# Fitting a helical minibinder to an N-terminal methyltransferase

A surface that mixes hydrophobic side chains, exposed backbone and patches of opposite charge poses a chemical problem: a binder must cover the greasy parts while offering partners to the polar groups it takes away from water. The target here, alpha N-terminal protein methyltransferase 1 from Chelicerata, presents such a surface. Every structure and binding outcome below is predicted, and none is measured.

Target sequence: MFINGSKVTDDFYDKGANYWKTVDATIDGMLGGFAHISNIDIKGSKKFLSQFIEPLNPPDKKKVPIDHQLKSENKRRALDCGAGIGRVTKNLLLDFFHVVDLLDVNQSFLEEARNHIGPDIYDKRIGQAYCSSLHEFKPNEGIEYDVIWCQWVTGHLTDTHFIDFLLKCRQILKPDGLIIIKDNHTSSDEIDDDMNDSSVTRPHWLYKDIFTKAGLNLISEKRQYQFPKGLYPVRMFAMKAEKIELNQK

Starting binder sequence: MKPDNYEIDPIIEALIDILDTLYAILYIFEDIKEEYGDDPDVNRIISILEAMIEIVAAKIDELEEEQQ

Folding the sequences together gives this model.
């Protein structure tokens, strides 16, 4: 079996899951010992997301308390894929979306998310917490998302499962919804394997190839700057579902 | 976050250093705006920094594509 042009062993997913079981349920654990970059990461993500979606209380408009907005029928919803303890949800997604669903394979991270986000906010604004791998994820029927956010998780998928996951994400997007991926890419045109955590780092061209095969239109991309030197570049991609043209009509 | 063993072109590395600095300055002004509200001069400086960032980032992309 091959992934990203590299041979995948039968234990690829087991090794990945086992690695994350050894990681502390803290910001530092989520960032591989780089807790100090969380602010810069969130600032970059917020600036990127603001191109497409206004925050729930924009600075140039009259503030409406979130508790009041939650009574409205026009609620925005996001899915945080690979949510961990909810770092991105707490610091980014809850500024833009009334309800956020969490998806992570690690149950102990999801259990810590309530403490990390804060119980009062969690109980009002976290909808579903799915304990599942991305490749086996089965969303509840009738739930659709304005944004599906995938950050630092795609390297744990085979190319085939990555495409399949994106196809599934397409089916649960609201009209004009976005899939946003923020992840490492190689500086070269080659795939790098990491045998320690059972993941791959994909080149920029391979992400675009996967997006095309998943029927997604890339509408914007930006590189994240201000990260420590010597690390893989990190890039944000925003995609919309490709319209199913009636070419066979 | 993972170490990369790729050796970067020194010119591209210098442009990245410039971008990192521009972003650091940009975020300081955005924090000032958040704390003290709108100011026409702060807003103008933010717009100038964003334009500079866009130009330098595009140049990095161009150079990286030429080296592939």
């Amino acid at each position: 079996m091959f992934i990203n042009g590299s041979k995948v062993t039968d234990d690829f997913y087991d090794k990945g899951a086992n690695y994350w079981k050894t990681v502390d349920a803290t910001i530092d654990g989520m960032l591989g010992g780089f807790a100090h970059i969380s602010n810069i990461d969130i600032k970059g993500s917020k600036k990127f997301l603001s191109q497409f979606i206004e925050p729930l209380n924009p600075p140039d408009k009259k503030k409406v308390p979130i508790d009041h907005q939650l009574k409205s029928e026009n609620k925005r919803r996001a899915l945080d894929c690979g949510a961990g303890i909810g770092r991105v949800t707490k610091n980014l997604l809850l500024d833009f979306f009334h309800v956020v669903d969490l998806l992570d394979v690690n149950q102990s991270f999801l259990e810590e998310a309530r403490n990390h986000i804060g119980p009062d906010i969690y109980d009002k604004r976290i909808g579903q917490a799915y304990c599942s791998s991305l490749h086996e994820f089965k969303p509840n029927e009738g739930i659709e998302y304005d944004v599906i956010w995938c950050q630092w998780v795609t390297g744990h998928l085979t190319d085939t499962h990555f495409i399949d996951f994106l196809l599934k994400c397409r089916q649960i997007l609201k009209p004009d919804g976005l899939i946003i991926i923020k992840d490492n890419h190689t500086s070269s045109d080659e795939i790098d394997d990491d045998m320690n955590d059972s993941s791959v780092t994909r080149p920029h061209w391979l992400y675009k190839d996967i997006f095309t095969k998943a029927g997604l239109n890339l509408i914007s991309e930006k590189r994240q700057y201000q990260f420590p030197k010597g690390l893989y570049p990190v890039r944000m991609f925003a995609m919309k579902a490709e319209k199913i043209e009636l070419n066979q009509k | 976050m993972k170490p990369d063993n790729y050796e970067i072109d020194p010119i591209i590395e210098a442009l990245i250093d410039i971008l990192d600095t521009l972003y650091a300055i940009l975020y300081i002004f955005e924090d000032i705006k958040e704390e003290y509200g709108d100011d026409p001069d702060v807003n103008r400086i933010i717009s100038i920094l964003e334009a500079m960032i866009e130009i330098v980032a595009a140049k990095i992309d161009e150079l990286e594509e030429e080296q592939q």

The 68-residue binder has an N-terminal loop and two helices. The loop runs along target residues G230 to Y232, while the helices lie across the target's Y225 and Q226 and reach its K43 and K47. Each mutant is built on, and compared with, the working design, meaning the best design so far.

## The helices around target Y225 and Q226

I60F enlarges a residue in the binder's second helix that only grazes target Y225. The predicted result is no change from the working design. The phenylalanine rests against target R223, and binder I16 shifts from target Y225 to R223 as well, while binder E64 gains a salt bridge to target R235. These gains and losses may cancel, and I60 stays.

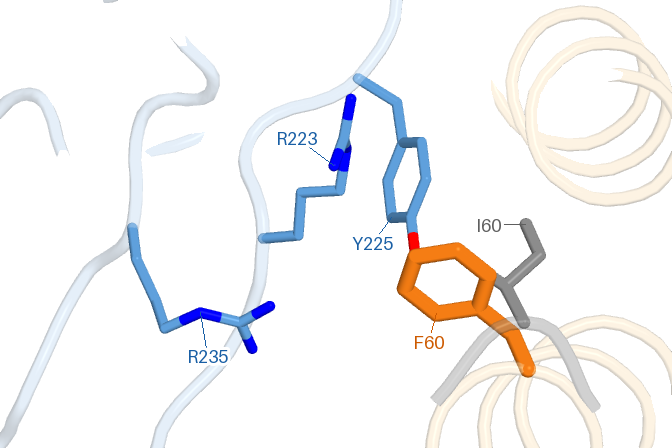
I60F near target R223, Y225 and R235, with the old side chain in gray, the new one in orange and target residues in blue. Here and below, any dashes link polar atoms that lie close in one sampled model; the text counts only contacts that most of the models share.

D20M replaces a first-helix aspartate that lies against target Q226 and hydrogen bonds to its backbone. With this mutation, predicted binding weakens sharply. The mutant has no reliable modelled placement on the target, so its contacts cannot be read. Methionine cannot reproduce the carboxylate's hydrogen bond, which probably helps position the helix. D20 is retained.

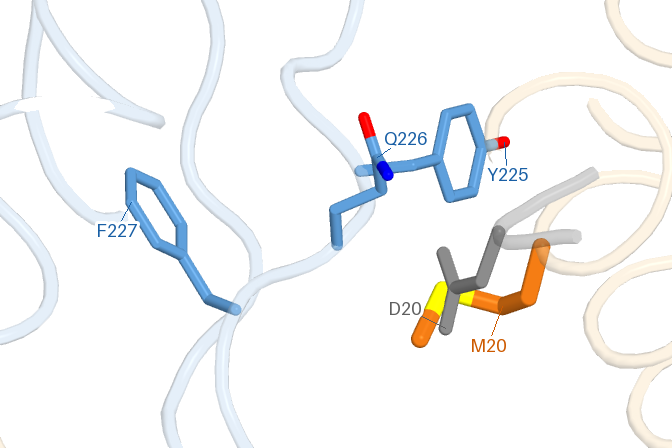
D20M beside target Y225, Q226 and F227.

D61E lengthens a second-helix aspartate that has no consistent partner on the target. It yields a binder expected to grip about as firmly as the working design. The glutamate forms a salt bridge with target R235, but an exposed ion pair may barely repay the cost of shedding water. The mutation is set aside.

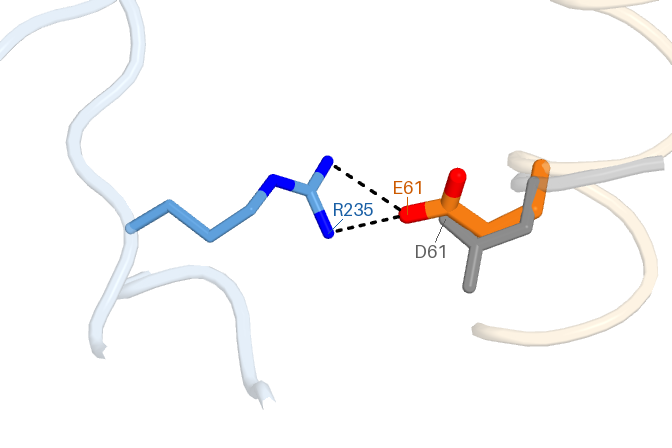
D61E and target R235.

## The N-terminal loop at target S187

Binder D4 hydrogen bonds to target S187, contacts L231 and Y232, and pairs backbone to backbone with G230, all near the like charge of target D192. If we introduce D4E, we see tighter predicted binding. The glutamate keeps those hydrogen bonds and the Y232 contact, and now also nestles against S187 and bonds to its backbone. Target D192 remains close, and binder P3 takes over the contact with L231. The extra methylene probably gives the reach for a better fit at S187. D4E joins the working design.

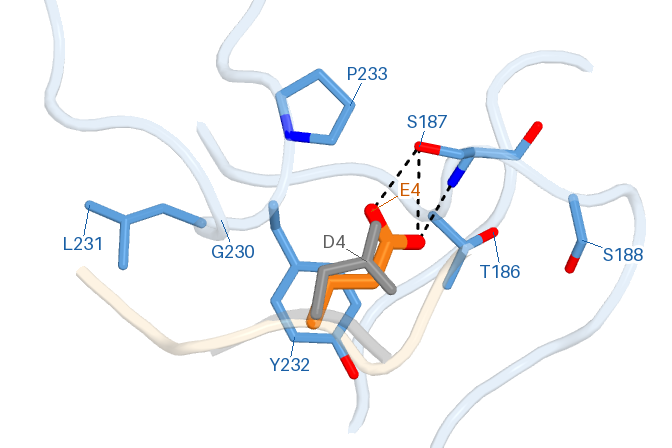
D4E between target residues T186 to S188 and G230 to P233.

## The helical face from target K47 to Y225

E50Q removes the charge from a second-helix residue that leans on target K47 and forms a salt bridge with it. In the prediction, this mutant is level with the working design. Glutamine only brushes K47, which suggests that the bridge contributes little, perhaps because binder E30 also pairs with that lysine. E50 stays.

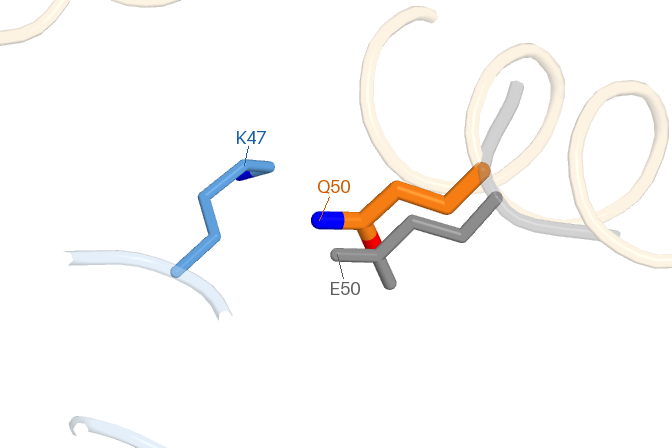
E50Q and target K47.

I60V trims a carbon from the binder isoleucine at the edge of target Y225. With valine here, modelled binding improves. Valine makes no persistent contact with the target, so the contacts do not explain the gain. A simple size rule is doubtful too, since the larger phenylalanine is tolerated. I60V is carried forward.

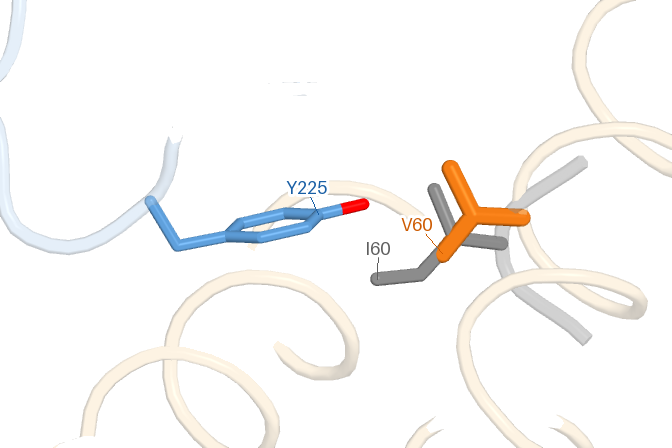
I60V near target Y225.

A57L adds bulk about one helical turn away, where the binder's alanine scarcely meets target Y225. The resulting binder is predicted to hold the target less firmly. Leucine does press against Y225, but the salt bridge from binder E64 to target R223 disappears. The larger side chain may nudge the second helix out of position, and A57 is kept.

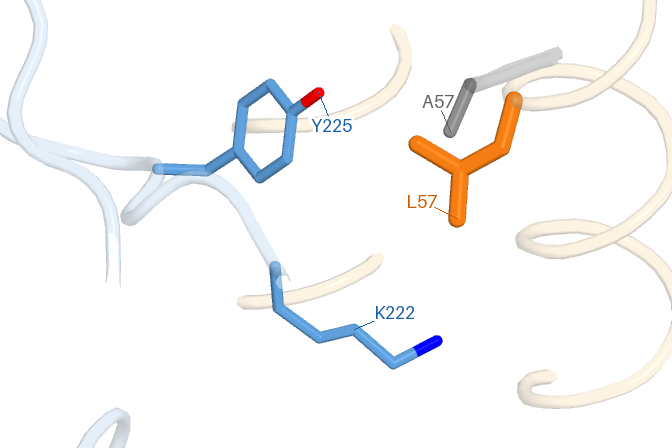
A57L with target K222 and Y225.

Binder L19 rests on target Y225 from the first helix. If we shorten it with L19A, the computed binding is tighter. Alanine still touches the tyrosine, and binder D20 and A57 now pack against it too. Removing bulk plausibly lets both helices settle around the ring. L19A enters the working design.

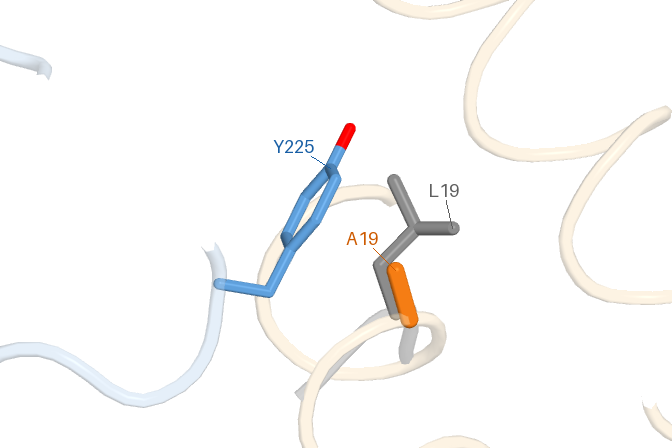
L19A beside target Y225.

## The first helix near target K43 and P59

E34F puts an aromatic ring in place of a binder glutamate with no lasting target contact. The predicted outcome is a tie with the working design. The ring lies against target P59, while binder D31 loses its salt bridge to target K43, so one contact may simply be traded for another. E34 remains.

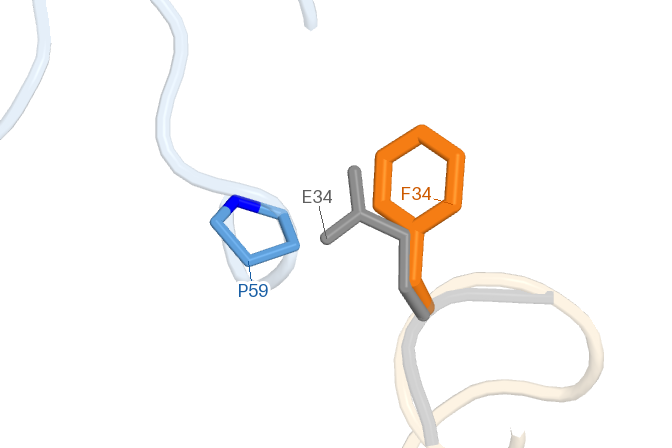
Binder mutation E34F and target P59.

D31E extends the binder aspartate that pairs with target K43. With the longer acid, predicted binding holds steady. The salt bridge persists, probably because a flexible lysine can accommodate either length. The working design keeps D31.

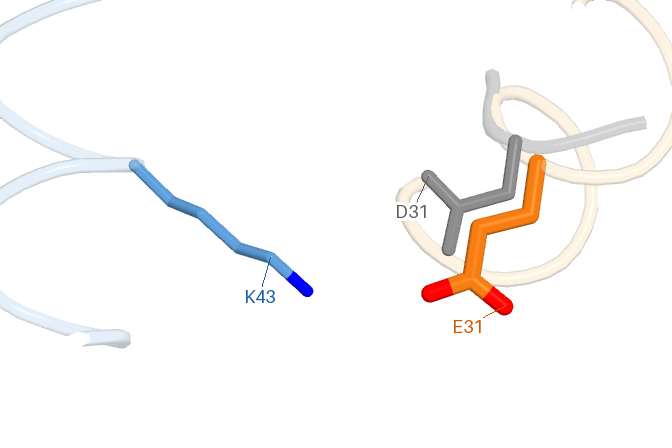
D31E and target K43.

Y27W widens the binder ring that sits against target K43 and Q226. This gives a binder expected to hold on just as firmly. Tryptophan contacts target K43 and K47 and hydrogen bonds to Q226, but binder D20 loses its packing against target Y225, and binder D31 its bridge to K43. Those losses may offset the local gain, and Y27 stays.

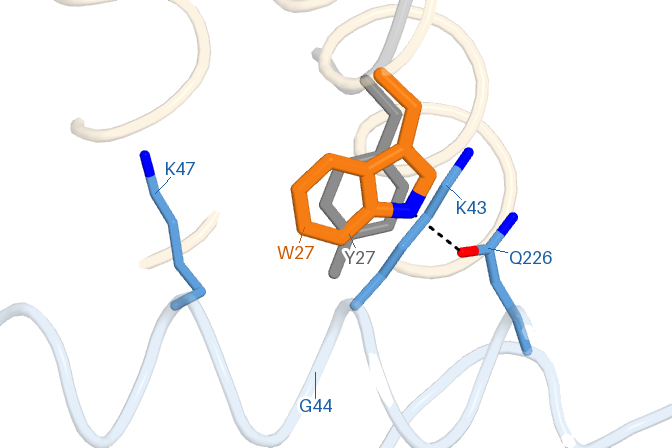
Y27W among target K43, G44, K47 and Q226.

## The C-terminus at target S187 to D189

In the working design, the terminal Q68 touches target S188 and hydrogen bonds to the backbone of S187 and D189. If we introduce Q68N, we see steady binding in the prediction. Asparagine keeps the bond to S187 and lies against S188 and D189. A mobile chain end can probably adjust to the shorter amide. The mutation is not adopted.

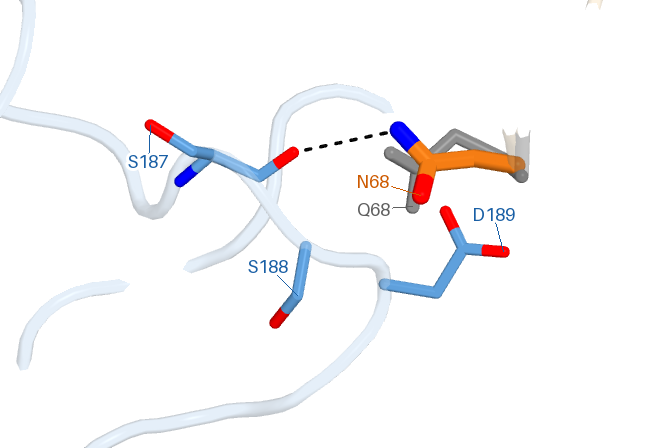
Q68N beside target S187, S188 and D189.

Q68R exchanges the same glutamine, with its bonds to the target backbone, for a positive side chain. The computed result matches the working design. Arginine contacts target S188 and D189 and forms a salt bridge with the latter, which may just compensate for the lost backbone bonds. Binder E64 also gains a bridge to target R235. Q68 is retained.

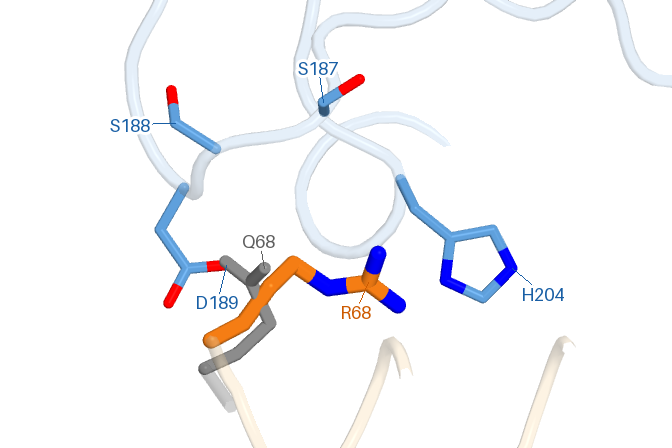
Q68R with target S187, S188, D189 and H204.

## Target K47 and the loop from K229 to Y232

E50D shortens the binder glutamate that both packs and pairs with target K47. With aspartate, modelled binding is essentially unchanged. The salt bridge survives, binder Y23 now touches K47, and binder E64 pairs with target R235. Taken with E50Q, this suggests that neither exact length nor charge matters much here. E50 remains.

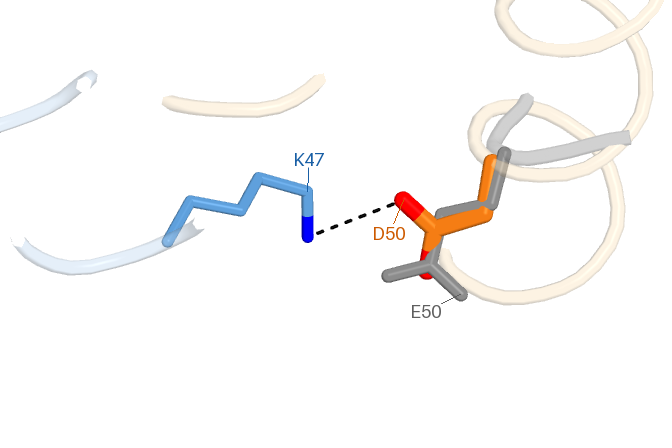
E50D and target K47.

D17T removes a first-helix charge that pairs with target K229. It yields a binder whose predicted grip is about as firm as before. Threonine hardly reaches the lysine, and binder E13 loses its own bridge to K229, while binder E64 gains one to target R235. The K229 pairs may be worth little, or the new pair may compensate. D17 stays.

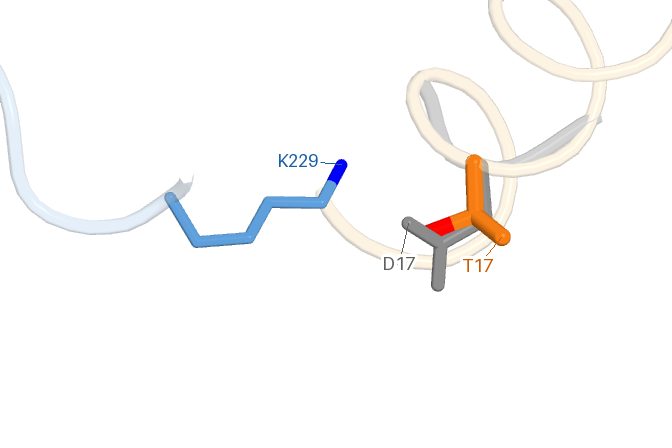
D17T and target K229.

Binder P3 lies against target L231. If we introduce P3E, predicted binding stays level. The glutamate only skims target G230, L231 and Y232. Elsewhere, binder E64 gains a bridge to target R235, and binder D31 loses its bridge to target K43. The proline's packing therefore seems dispensable, though the mutation is not taken up.

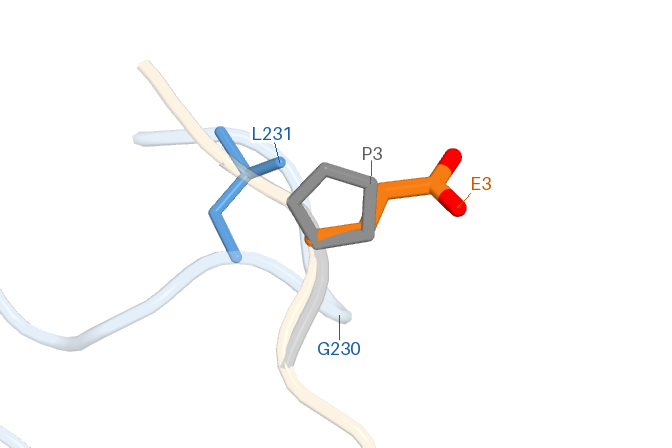
P3E beside target G230 and L231.

## The whole interface

The best design overall combines D4E, L19A and I60V. It is predicted to bind far better than the starting design, with a confidently modelled interface.

Final binder sequence: MKPENYEIDPIIEALIDIADTLYAILYIFEDIKEEYGDDPDVNRIISILEAMIEIVAAKVDELEEEQQ

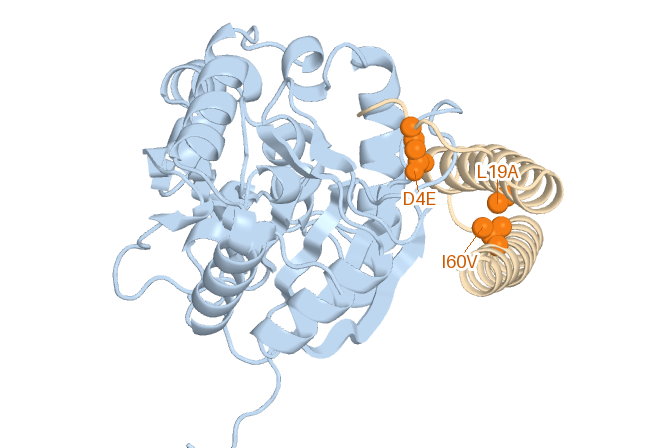
The final complex, with the target in pale blue, the binder in pale orange and the side chains changed by D4E, L19A and I60V as orange spheres.

The predictions favor acidic side chains that can reach the target's backbone: aspartate at binder position 20 for target Q226, and glutamate at position 4 for target S187. Binder M1 also sits among the target's hydrophobic F34, I37, W152, F227 and L231, and binder K2 pairs with target D194 and D197. Both look like anchors, although no mutant tests them.

Around target Y225, the predictions favor alanine at binder positions 19 and 57, with I16 and Y23 completing the packing. Valine is preferred at position 60, for reasons the contacts leave open, and either tyrosine or tryptophan serves at position 27.

The changes to avoid are giving up the hydrogen-bonding aspartate at position 20 for a hydrophobic residue such as methionine, and crowding position 57 with leucine. Adding or removing salt bridges at the rim makes little predicted difference, so this target appears to reward a close fit around Y225 and well-placed hydrogen bonds to its backbone more than extra charge pairs.